# Designing a minibinder for dolichyl-phosphate beta-D-mannosyltransferase

The target is dolichyl-phosphate beta-D-mannosyltransferase.

Target sequence: MPAGTSTTATDPTGLLSGGSATVSRGISSVRRLGGRLVKVTVVVPTYDERENLPVAVERLTALPVADLHILVVDDNSPDGTGEVADKLAAERPSAVGVLHRTEKDGLGRAYIAGITRALDEGADVIIQMDADLSHPAEVIPAMLEKLETSGAGVVLGSRYVEGGSTAAEWKWYRKALSAWANFYVNLILRLGVKDSTAGFKAWKAETLRAIDVASIHSNGYSFQVEMNYRTIRKGITIAEVPIRFEERTKGASKMSLAVQLESALMPWKLLFGRKL

Starting binder sequence: QYKFLLNPKKAIFAHKTLYALEEAYEKNPTPEVERLFRRFFRAVRTGDREGLEEVYREVRRLL

Predicted structure:
């Protein structure tokens, strides 16, 4: 009770005032502006992830991040994932929310719905995280710190910066294909980032408003690249932190030839899309 | 270097060739397919259009 009486702690210049309130200072030291706690919402799209979703939520709730909210977006999973999500929300109503969509319409649509709701609910930072356990939740504190200290509008979890990795069991040609796709997108769009197709990101809410996320029609890898491209077009900095990507969870292990050929066209469509 | 990829039609052909190489290697991972991968990357880096077309024809024969 007395620890909540640090009235001078609301002053940014007074944040370092000495005192026995060291425990509360540790939490309040992550605030961004105006002396209030930064609201962080993790948007977790899911489809047929009934077994992985509880694990993902548990990992997120265990993080040392103040005012963290989890928004599960279920695309009407036939396997009961939506019911699992409702149970998780009922168990932690102040930390877990659920958005039920009526049909599966692509990962990009699910992210836009979740991001829009998180913005409407007043999130200051919005994190994209897939439900399949491929994204290391333990990196989130580092992403938030980087977002605060770098001046960037978005921080990517990157496989390809120093300290990052792809799955160790990948054969050399799969590593080459992945590096090729990333290199090609960067060559055409001039993004200046090491991992342009990654889906693990921490956004300032203001960046997401600036790029007009709701107007993005692309899905899959194109969605992730388009968000990054719009960010660069706005003159907003992108930063990266290293992650280790886990191969054993669902990934891009199987792509049809049509999807692969469309990937060649996507950067060109983005480059010229403003002219229409 | 890599200016080849700045032409959309050439970039599409390069992607088509690369994914054919992936399919051939998954079907039968031989030293021949590995050499085709190396020839592919060299051809793209240097802008060797004929070399790239040769790689595509050879990998199609293996499929």
């Amino acid at each position: 009770m007395p620890a909540g009486t640090s009235t001078t702690a609301t002053d940014p210049t007074g944040l370092l005032s000495g005192g026995s309130a060291t425990v509360s200072r540790g939490i309040s030291s992550v605030r961004r502006l105006g002396g209030r706690l930064v609201k962080v919402t993790v948007v977790v799209p899911t489809y047929d992830e009934r077994e992985n979703l509880p694990v993902a939520v548990e990992r997120l709730t265990a993080l040392p991040v103040a005012d963290l909210h989890i928004l599960v977006v279920d695309d009407n999973s036939p396997d009961g994932t939506g019911e699992v999500a409702d149970k998780l929300a009922a168990e932690r109503p102040s930390a877990v929310g659920v958005l039920h969509r009526t049909e599966k319409d692509g990962l990009g649509r699910a992210y836009i719905a979740g991001i829009t709701r998180a913005l409407d609910e007043g999130a200051d930072v919005i994190i994209q995280m897939d439900a399949d356990l491929s994204h290391p939740a333990e990196v989130i504190p580092a992403m938030l710190e980087k977002l605060e200290t770098s001046g960037a509008g978005v921080v990517l979890g990157s496989r390809y910066v120093e300290g990052g990795s792809t799955a160790a069991e990948w054969k050399w040609y799969r590593k080459a294909l992945s590096a090729w796709a990333n290199f090609y997108v960067n060559l055409i769009l001039r993004l200046g980032v090491k991992d342009s197709t990654a889906g693990f990101k921490a956004w300032k809410a203001e960046t997401l408003r600036a790029i007009d996320v709701a107007s993005i029609h692309s899905n899959g890898y194109s969605f992730q690249v388009e968000m990054n491209y719009r960010t660069i077009r706005k003159g907003i900095t992108i930063a990266e932190v290293p992650i280790r990507f886990e191969e054993r969870t669902k990934g891009a292990s199987k792509m049809s030839l049509a999807v692969q050929l469309e990937s060649a066209l996507m950067p060109w469509k983005l480059l010229f899309g403003r002219k229409l | 270097q890599y200016k080849f990829l700045l032409n959309p039609k050439k970039a599409i052909f390069a992607h088509k060739t690369l994914y054919a190489l992936e399919e051939a290697y998954e079907k039968n991972p031989t030293p021949e397919v590995e050499r085709l991968f190396r020839r592919f990357f060299r051809a793209v880096r240097t802008g060797d259009r004929e070399g790239l077309e040769e790689v595509y024809r050879e990998v199609r024969r293996l499929l």

Every structure here is computed, and every change in binding is a model's prediction about the interface rather than a measurement.

## The binder's two helices

We begin with Ile12→Leu + Glu26→Tyr + Phe40→Met, two mutations in the binder's first helix and one in its second. We cannot say what the old residues touch, because the model cannot place the starting design reliably. The variant is predicted to bind worse. Its position is also uncertain, so contacts offer no explanation, and we keep the starting design.

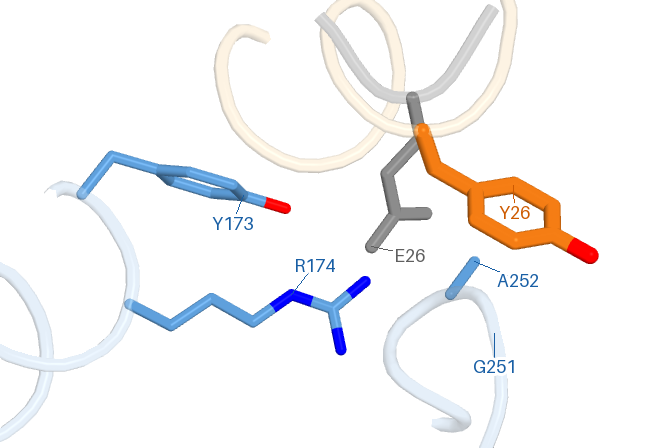
Glu26→Tyr near the target's Tyr173, Arg174, Gly251 and Ala252, with the old side chain gray, the new one orange and target residues blue. In every panel, a dashed line is a polar contact in that particular model; the text goes by what most predictions agree on, which may be fewer bonds.

Trial 2 makes a single mutation in the first helix, Leu18→Ile, again with no dependable contacts to start from. It is predicted to improve binding greatly, and this becomes the best design so far. The binder now has a defined position, with Ile18 against the target's Leu177 and Trp180. Isoleucine is as large and oily as leucine but branches closer to the backbone, so the gain probably comes from shape.

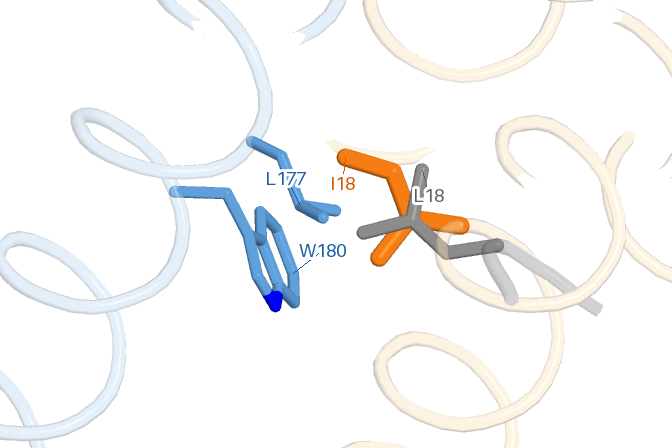
Leu18→Ile beside the target's Leu177 and Trp180.

Next comes Ala11→Ile + Glu26→Asp + Glu34→Leu. Ala11 sits against the target's Tyr184 and Trp268, Glu26 against its Tyr173, and Glu34, in the second helix, against its Trp172. The prediction is worse binding, and we discard the set. Yet Ile11 adds contact with Trp180 and Leu187, Leu34 keeps Trp172, and Asp26 makes a hydrogen bond to Tyr173 and a salt bridge to Arg174. Among other shifts, the binder's Leu5, Ile12 and Glu22 each lose a contact. Attractive new interactions may come at the expense of the existing fit, though we cannot single out a mutation.

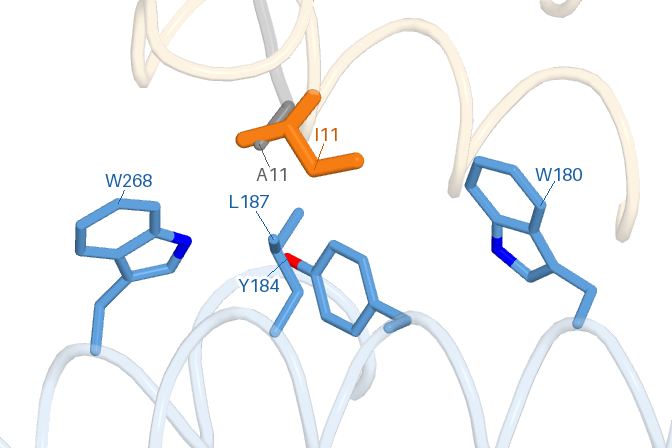
Ala11→Ile among the target's Trp180, Tyr184, Leu187 and Trp268.

## The N-terminal loop and nearby helix turns

Trial 4 is Leu5→Pro + Ile12→Met + Phe41→Leu. Leu5, in the binder's N-terminal loop, touches the target's Trp180, Phe183 and Leu187. Ile12 meets the target's Ala264, Leu265 and Trp268, and Phe41 its Ala176. This combination is predicted to bind far worse, and we drop it. The model no longer settles on a position. Proline could bend the loop, or the other mutations could loosen the hydrophobic fit.

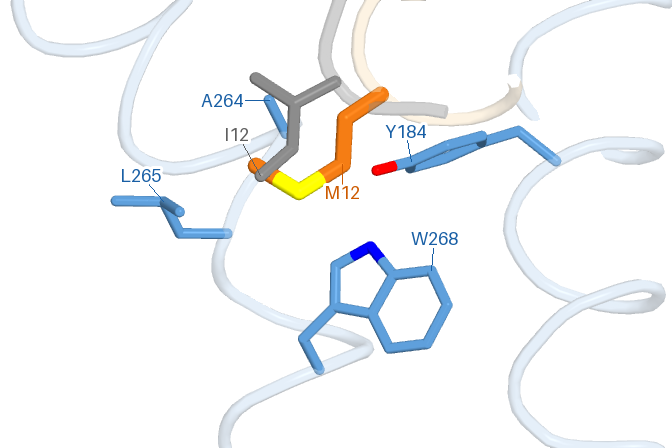
Ile12→Met near the target's Tyr184, Ala264, Leu265 and Trp268.

Now consider Asn7→Gly, where the loop enters the first helix. Asn7 only grazes the target's Trp268. The mutation is predicted to impair binding severely, so asparagine stays. The variant cannot be placed reliably, and so faint a contact hardly explains that. Asparagine often caps the start of a helix, and flexible glycine may leave this junction less well organized.

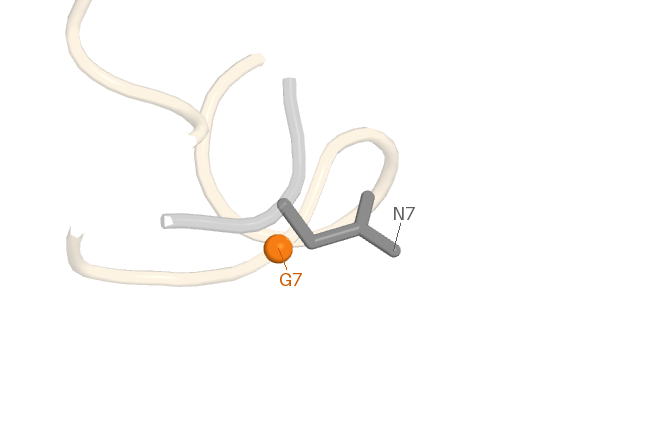
Asn7→Gly, with the variant laid onto the earlier design's pose and no target residue near enough to draw.

In Ala14→Ile, we enlarge a first-helix residue whose methyl group rests on the target's Trp180. Predicted binding is far worse, and we keep alanine. Again the binder loses its defined position. The likely reason is crowding: this close to the tryptophan ring, even a hydrophobic side chain may need to be small.

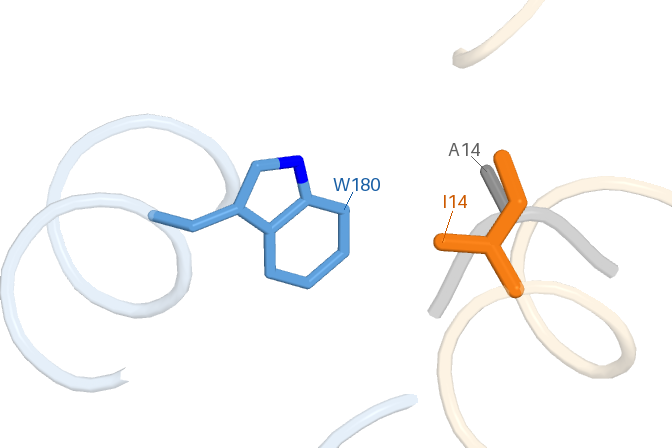
Ala14→Ile next to the target's Trp180.

## Toward the target's Tyr173

Trial 7 is Glu26→Met, at the far end of the first helix, where glutamate lies against the target's Tyr173. The variant is predicted to bind better and becomes the best design so far. Met26 keeps Tyr173 and also reaches the target's Lys254. An uncharged side chain may sit more comfortably beside the aromatic ring, and the extra reach may contribute.

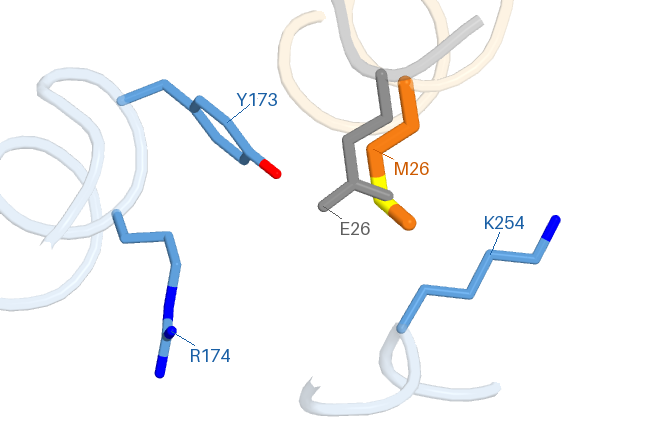
Glu26→Met with the target's Tyr173, Arg174 and Lys254.

On that design we try Lys16→Leu + Glu22→His + Met26→Ser. Lys16 has no consistent partner, Glu22 touches the target's Tyr173 and Leu177, and Met26 has the contacts we just saw. Together these are predicted to improve binding, and all three go into the best design so far. Leu16 now meets the target's Gln260 and Leu261, His22 keeps glutamate's partners, and Ser26 just brushes Tyr173. The binder's His15 gives up some packing against Trp180, and its Tyr25 loses a hydrogen bond to Trp172. The new leucine contact and the removal of charges are plausible reasons, but we cannot divide the credit. Methionine's reach, at least, seems dispensable in this setting.

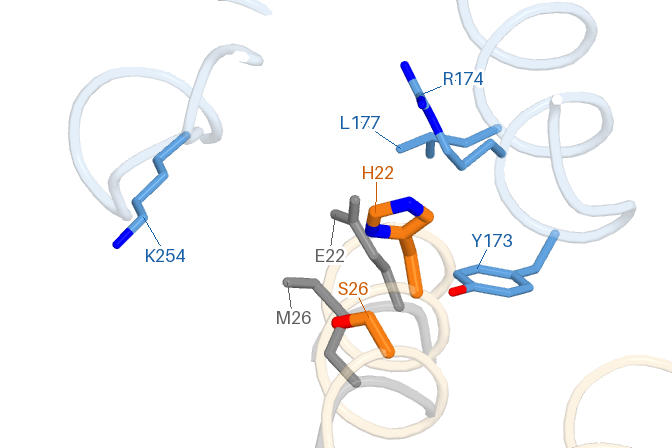
Glu22→His and Met26→Ser near the target's Tyr173, Arg174, Leu177 and Lys254.

## The middle of the first helix

With Ile12→Trp, we return to the residue facing the target's Ala264, Leu265 and Trp268. A large loss of binding is predicted, so Ile12 remains. Trp12 keeps Ala264 and picks up Leu261, but lets go of Leu265 and Trp268. The broad, rigid ring apparently cannot occupy the space where isoleucine fits.

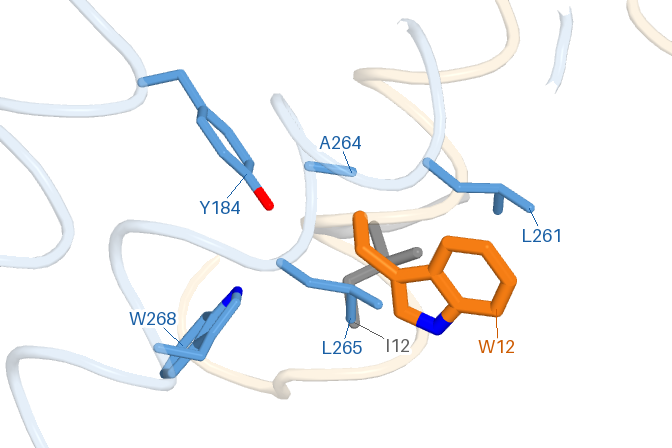
Ile12→Trp among the target's Tyr184, Leu261, Ala264, Leu265 and Trp268.

One turn along, we try His15→Tyr. His15 makes hydrogen bonds to the target's Trp180 and Ser263 and nestles against its Tyr184, Ser263 and Ala264. The tyrosine variant is predicted to bind much worse and is set aside. Tyr15 preserves the packing and adds Ala181, but both hydrogen bonds vanish, and the binder's Leu5 leaves Phe183. Histidine's compact ring, with nitrogens that can donate and accept hydrogen bonds, probably matches polar groups that tyrosine cannot satisfy.

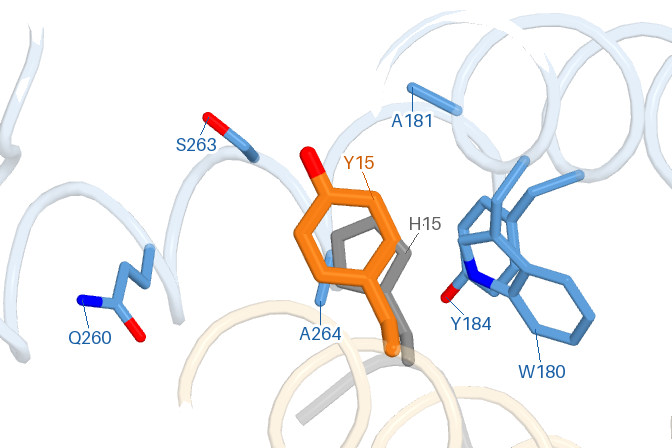
His15→Tyr with the target's Trp180, Ala181, Tyr184, Gln260, Ser263 and Ala264.

Another turn brings us to Ile18→Tyr, replacing the isoleucine that rests on the target's Leu177 and Trp180. This is predicted to impair binding heavily, and we keep Ile18. Tyr18 touches the same residues, and the binder's Phe41 gains Trp180. However, its Leu6 loses Leu187, Ala14 loses Trp180 and Glu34 loses Trp172. Such scattered losses suggest that the larger ring shifts the whole binder. Since leucine also does poorly here, the site seems particular about shape.

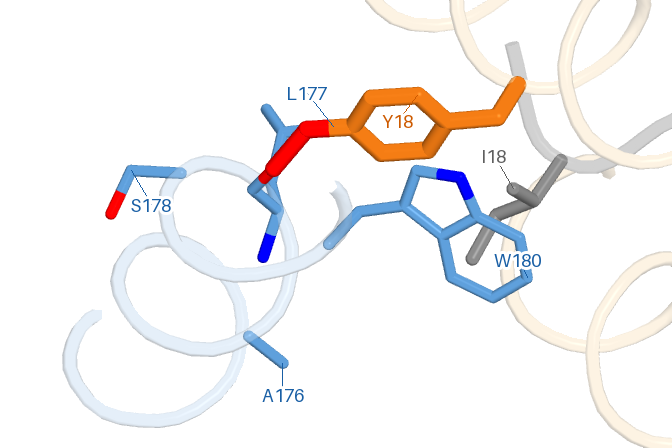
Ile18→Tyr near the target's Ala176, Leu177, Ser178 and Trp180.

## Around the target's aromatic rings

Trial 12, Val44→Ile, lengthens a second-helix residue that touches the target's Trp180. Predicted binding is about the same, and we stay with valine. Ile44 meets the same tryptophan, so there seems to be room for the extra carbon but little to gain from it.

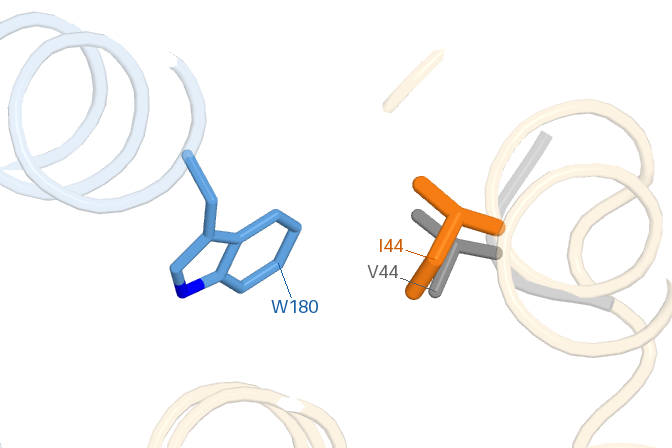
Val44→Ile beside the target's Trp180.

Tyr25→Phe removes the hydroxyl from a binder ring lying against the target's Trp172 and Tyr173. The variant is predicted to bind about as well, and the best design so far is unchanged. Phe25 keeps both partners, suggesting that the ring supplies the useful contact and the hydroxyl adds little.

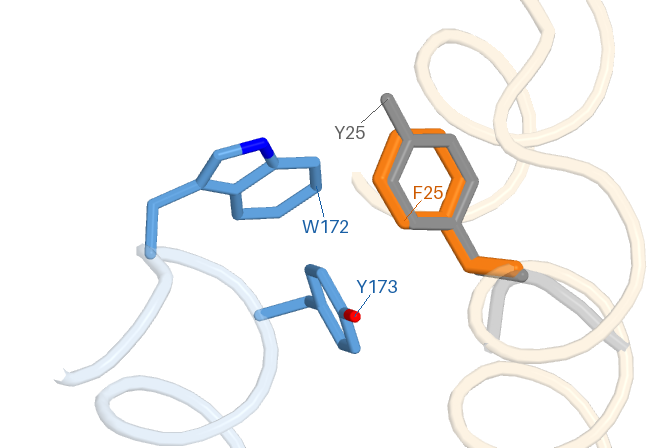
Tyr25→Phe with the target's Trp172 and Tyr173.

We move to Tyr2→His + Ile12→Leu + His22→Tyr. Tyr2, in the loop, touches the target's Phe183. Ile12 faces its Ala264, Leu265 and Trp268, and His22 its Tyr173 and Leu177. The model predicts far worse binding, and none is kept. His2 retains Phe183, Tyr22 adds Arg174, and the binder's His15 and Glu23 gain contacts. But Leu12 loses Trp268, Ala11 loses Tyr184 and Trp268, and Val44 loses Trp180. Slipping away from these rings may explain the result, whichever mutation causes it.

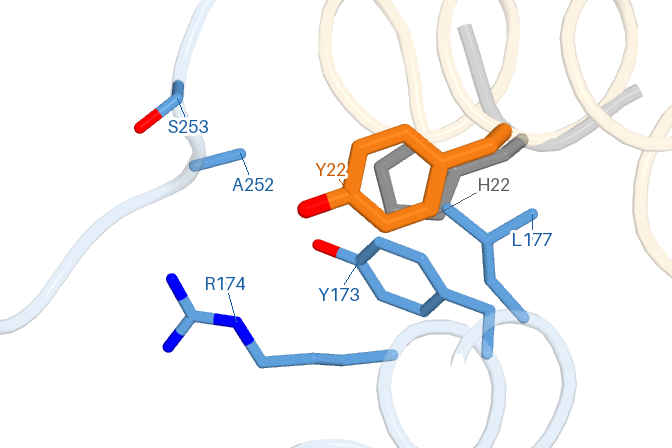
His22→Tyr near the target's Tyr173, Arg174, Leu177, Ala252 and Ser253.

Trial 15 combines Pro8→Ala + Ala14→Asp + Phe37→Arg. Pro8 touches the target's Trp268, Ala14 its Trp180, and Phe37, from the second helix, its Trp172 and Tyr173. The set is predicted to impair binding sharply, and we leave it behind. No reliable placement survives. Putting charges into two hydrophobic contacts is probably costly, since charged groups must shed water to enter them, but losing proline could matter too.

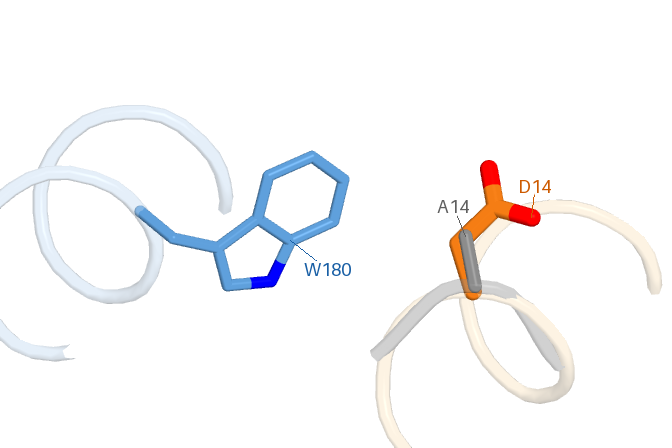
Ala14→Asp by the target's Trp180, with the variant laid onto the earlier design's pose.

Then we have Ile12→Arg + His15→Ala + Ile18→His. These replace the binder's contact with the target's Ala264, Leu265 and Trp268, its hydrogen bonds to Trp180 and Ser263, and its isoleucine against Leu177 and Trp180. The variant is predicted to bind far worse and is discarded. Its position becomes uncertain. The polarity of this stretch is effectively reversed, with polar groups at the oily sites and a methyl at the hydrogen-bonding site, and any of these could contribute.

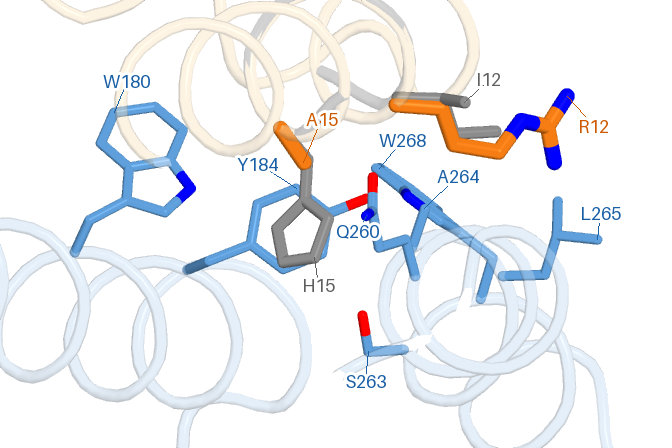
His15→Ala and Ile12→Arg near the target's Trp180, Tyr184, Ser263, Ala264, Leu265 and Trp268, with the variant laid onto the earlier design's pose.

## The edge near the target's Leu187

Trial 17 is Leu6→Met + Glu34→Arg + Val44→Ile. The old residues touch the target's Leu187, Trp172 and Trp180, respectively. Predicted binding hardly changes, so we do not adopt the set. Each new residue keeps its partner, Met6 also reaches Ile188, and the binder's Leu5 loses Trp180. Position 34 accepts a charge reversal here, perhaps because its contact depends on the side chain's carbon stem.

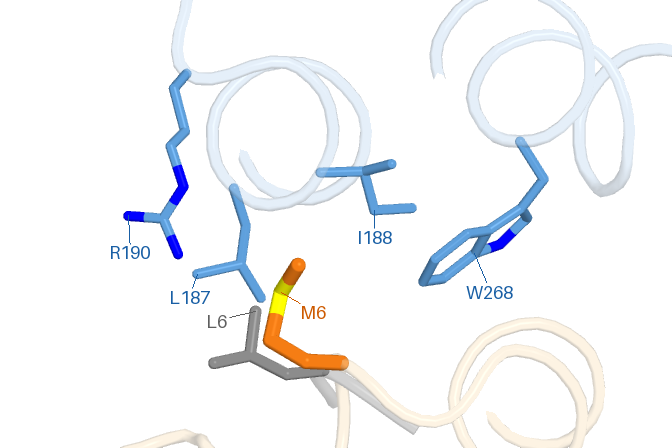
Leu6→Met near the target's Leu187, Ile188, Arg190 and Trp268.

Now we take Leu6→Met alone, again replacing the loop leucine against the target's Leu187. It is predicted to leave binding essentially unchanged, and leucine stays. Met6 touches Leu187, this time without Ile188. Either hydrophobic side chain appears to serve.

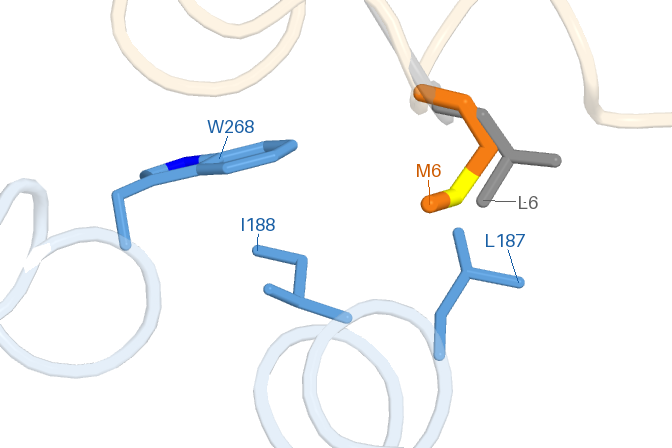
Leu6→Met with the target's Leu187, Ile188 and Trp268.

## The whole interface

The best design overall comes from trial 8. It differs from the start by Lys16→Leu + Leu18→Ile + Glu22→His + Glu26→Ser, is predicted to bind far better, and has an interface that the model places with confidence.

Final binder sequence: QYKFLLNPKKAIFAHLTIYALHEAYSKNPTPEVERLFRRFFRAVRTGDREGLEEVYREVRRLL

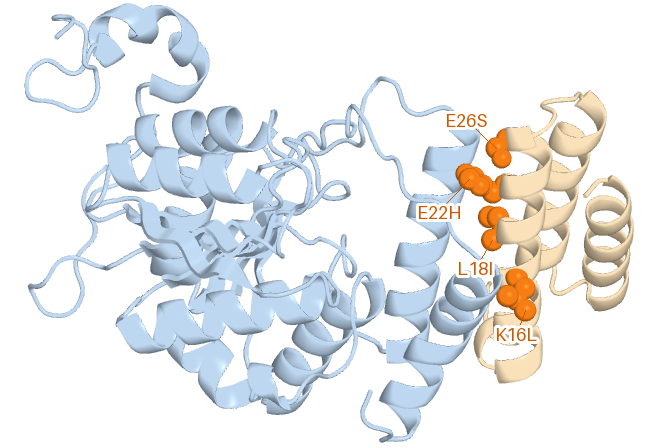
The final complex, with the target pale blue, the binder pale orange and side chains that differ from the start shown as orange spheres.

So what does this target want? The predictions favor a closely fitted, mostly hydrophobic face against its helical residues from Trp172 to Leu187 and from Gln260 to Trp268. The binder's first helix carries the center: Ile12 against Ala264, Leu265 and Trp268, a small Ala14 against Trp180, His15 hydrogen bonding to Trp180 and Ser263, and Ile18 against Leu177 and Trp180. They also favor keeping Asn7, probably for the binder's own shape.

Around that center, the binder's Tyr2, Leu5 and Leu6 cover the target's Phe183 and Leu187, while Tyr25 and Phe37 meet its Trp172 and Tyr173. The binder's Tyr19 touches Leu177, Met255 and Gln260, and Phe40 and Val44 flank Trp180. Leu16, His22 and Ser26, all largely uncharged, are favored as a group. Binder positions 6, 25 and 44 tolerate similar hydrophobic side chains.

The predictions argue against added bulk at binder positions 12, 14, 15 and 18. Less directly, they argue against charges on the hydrophobic face, and against new contacts that displace the ones already holding the target's aromatic rings.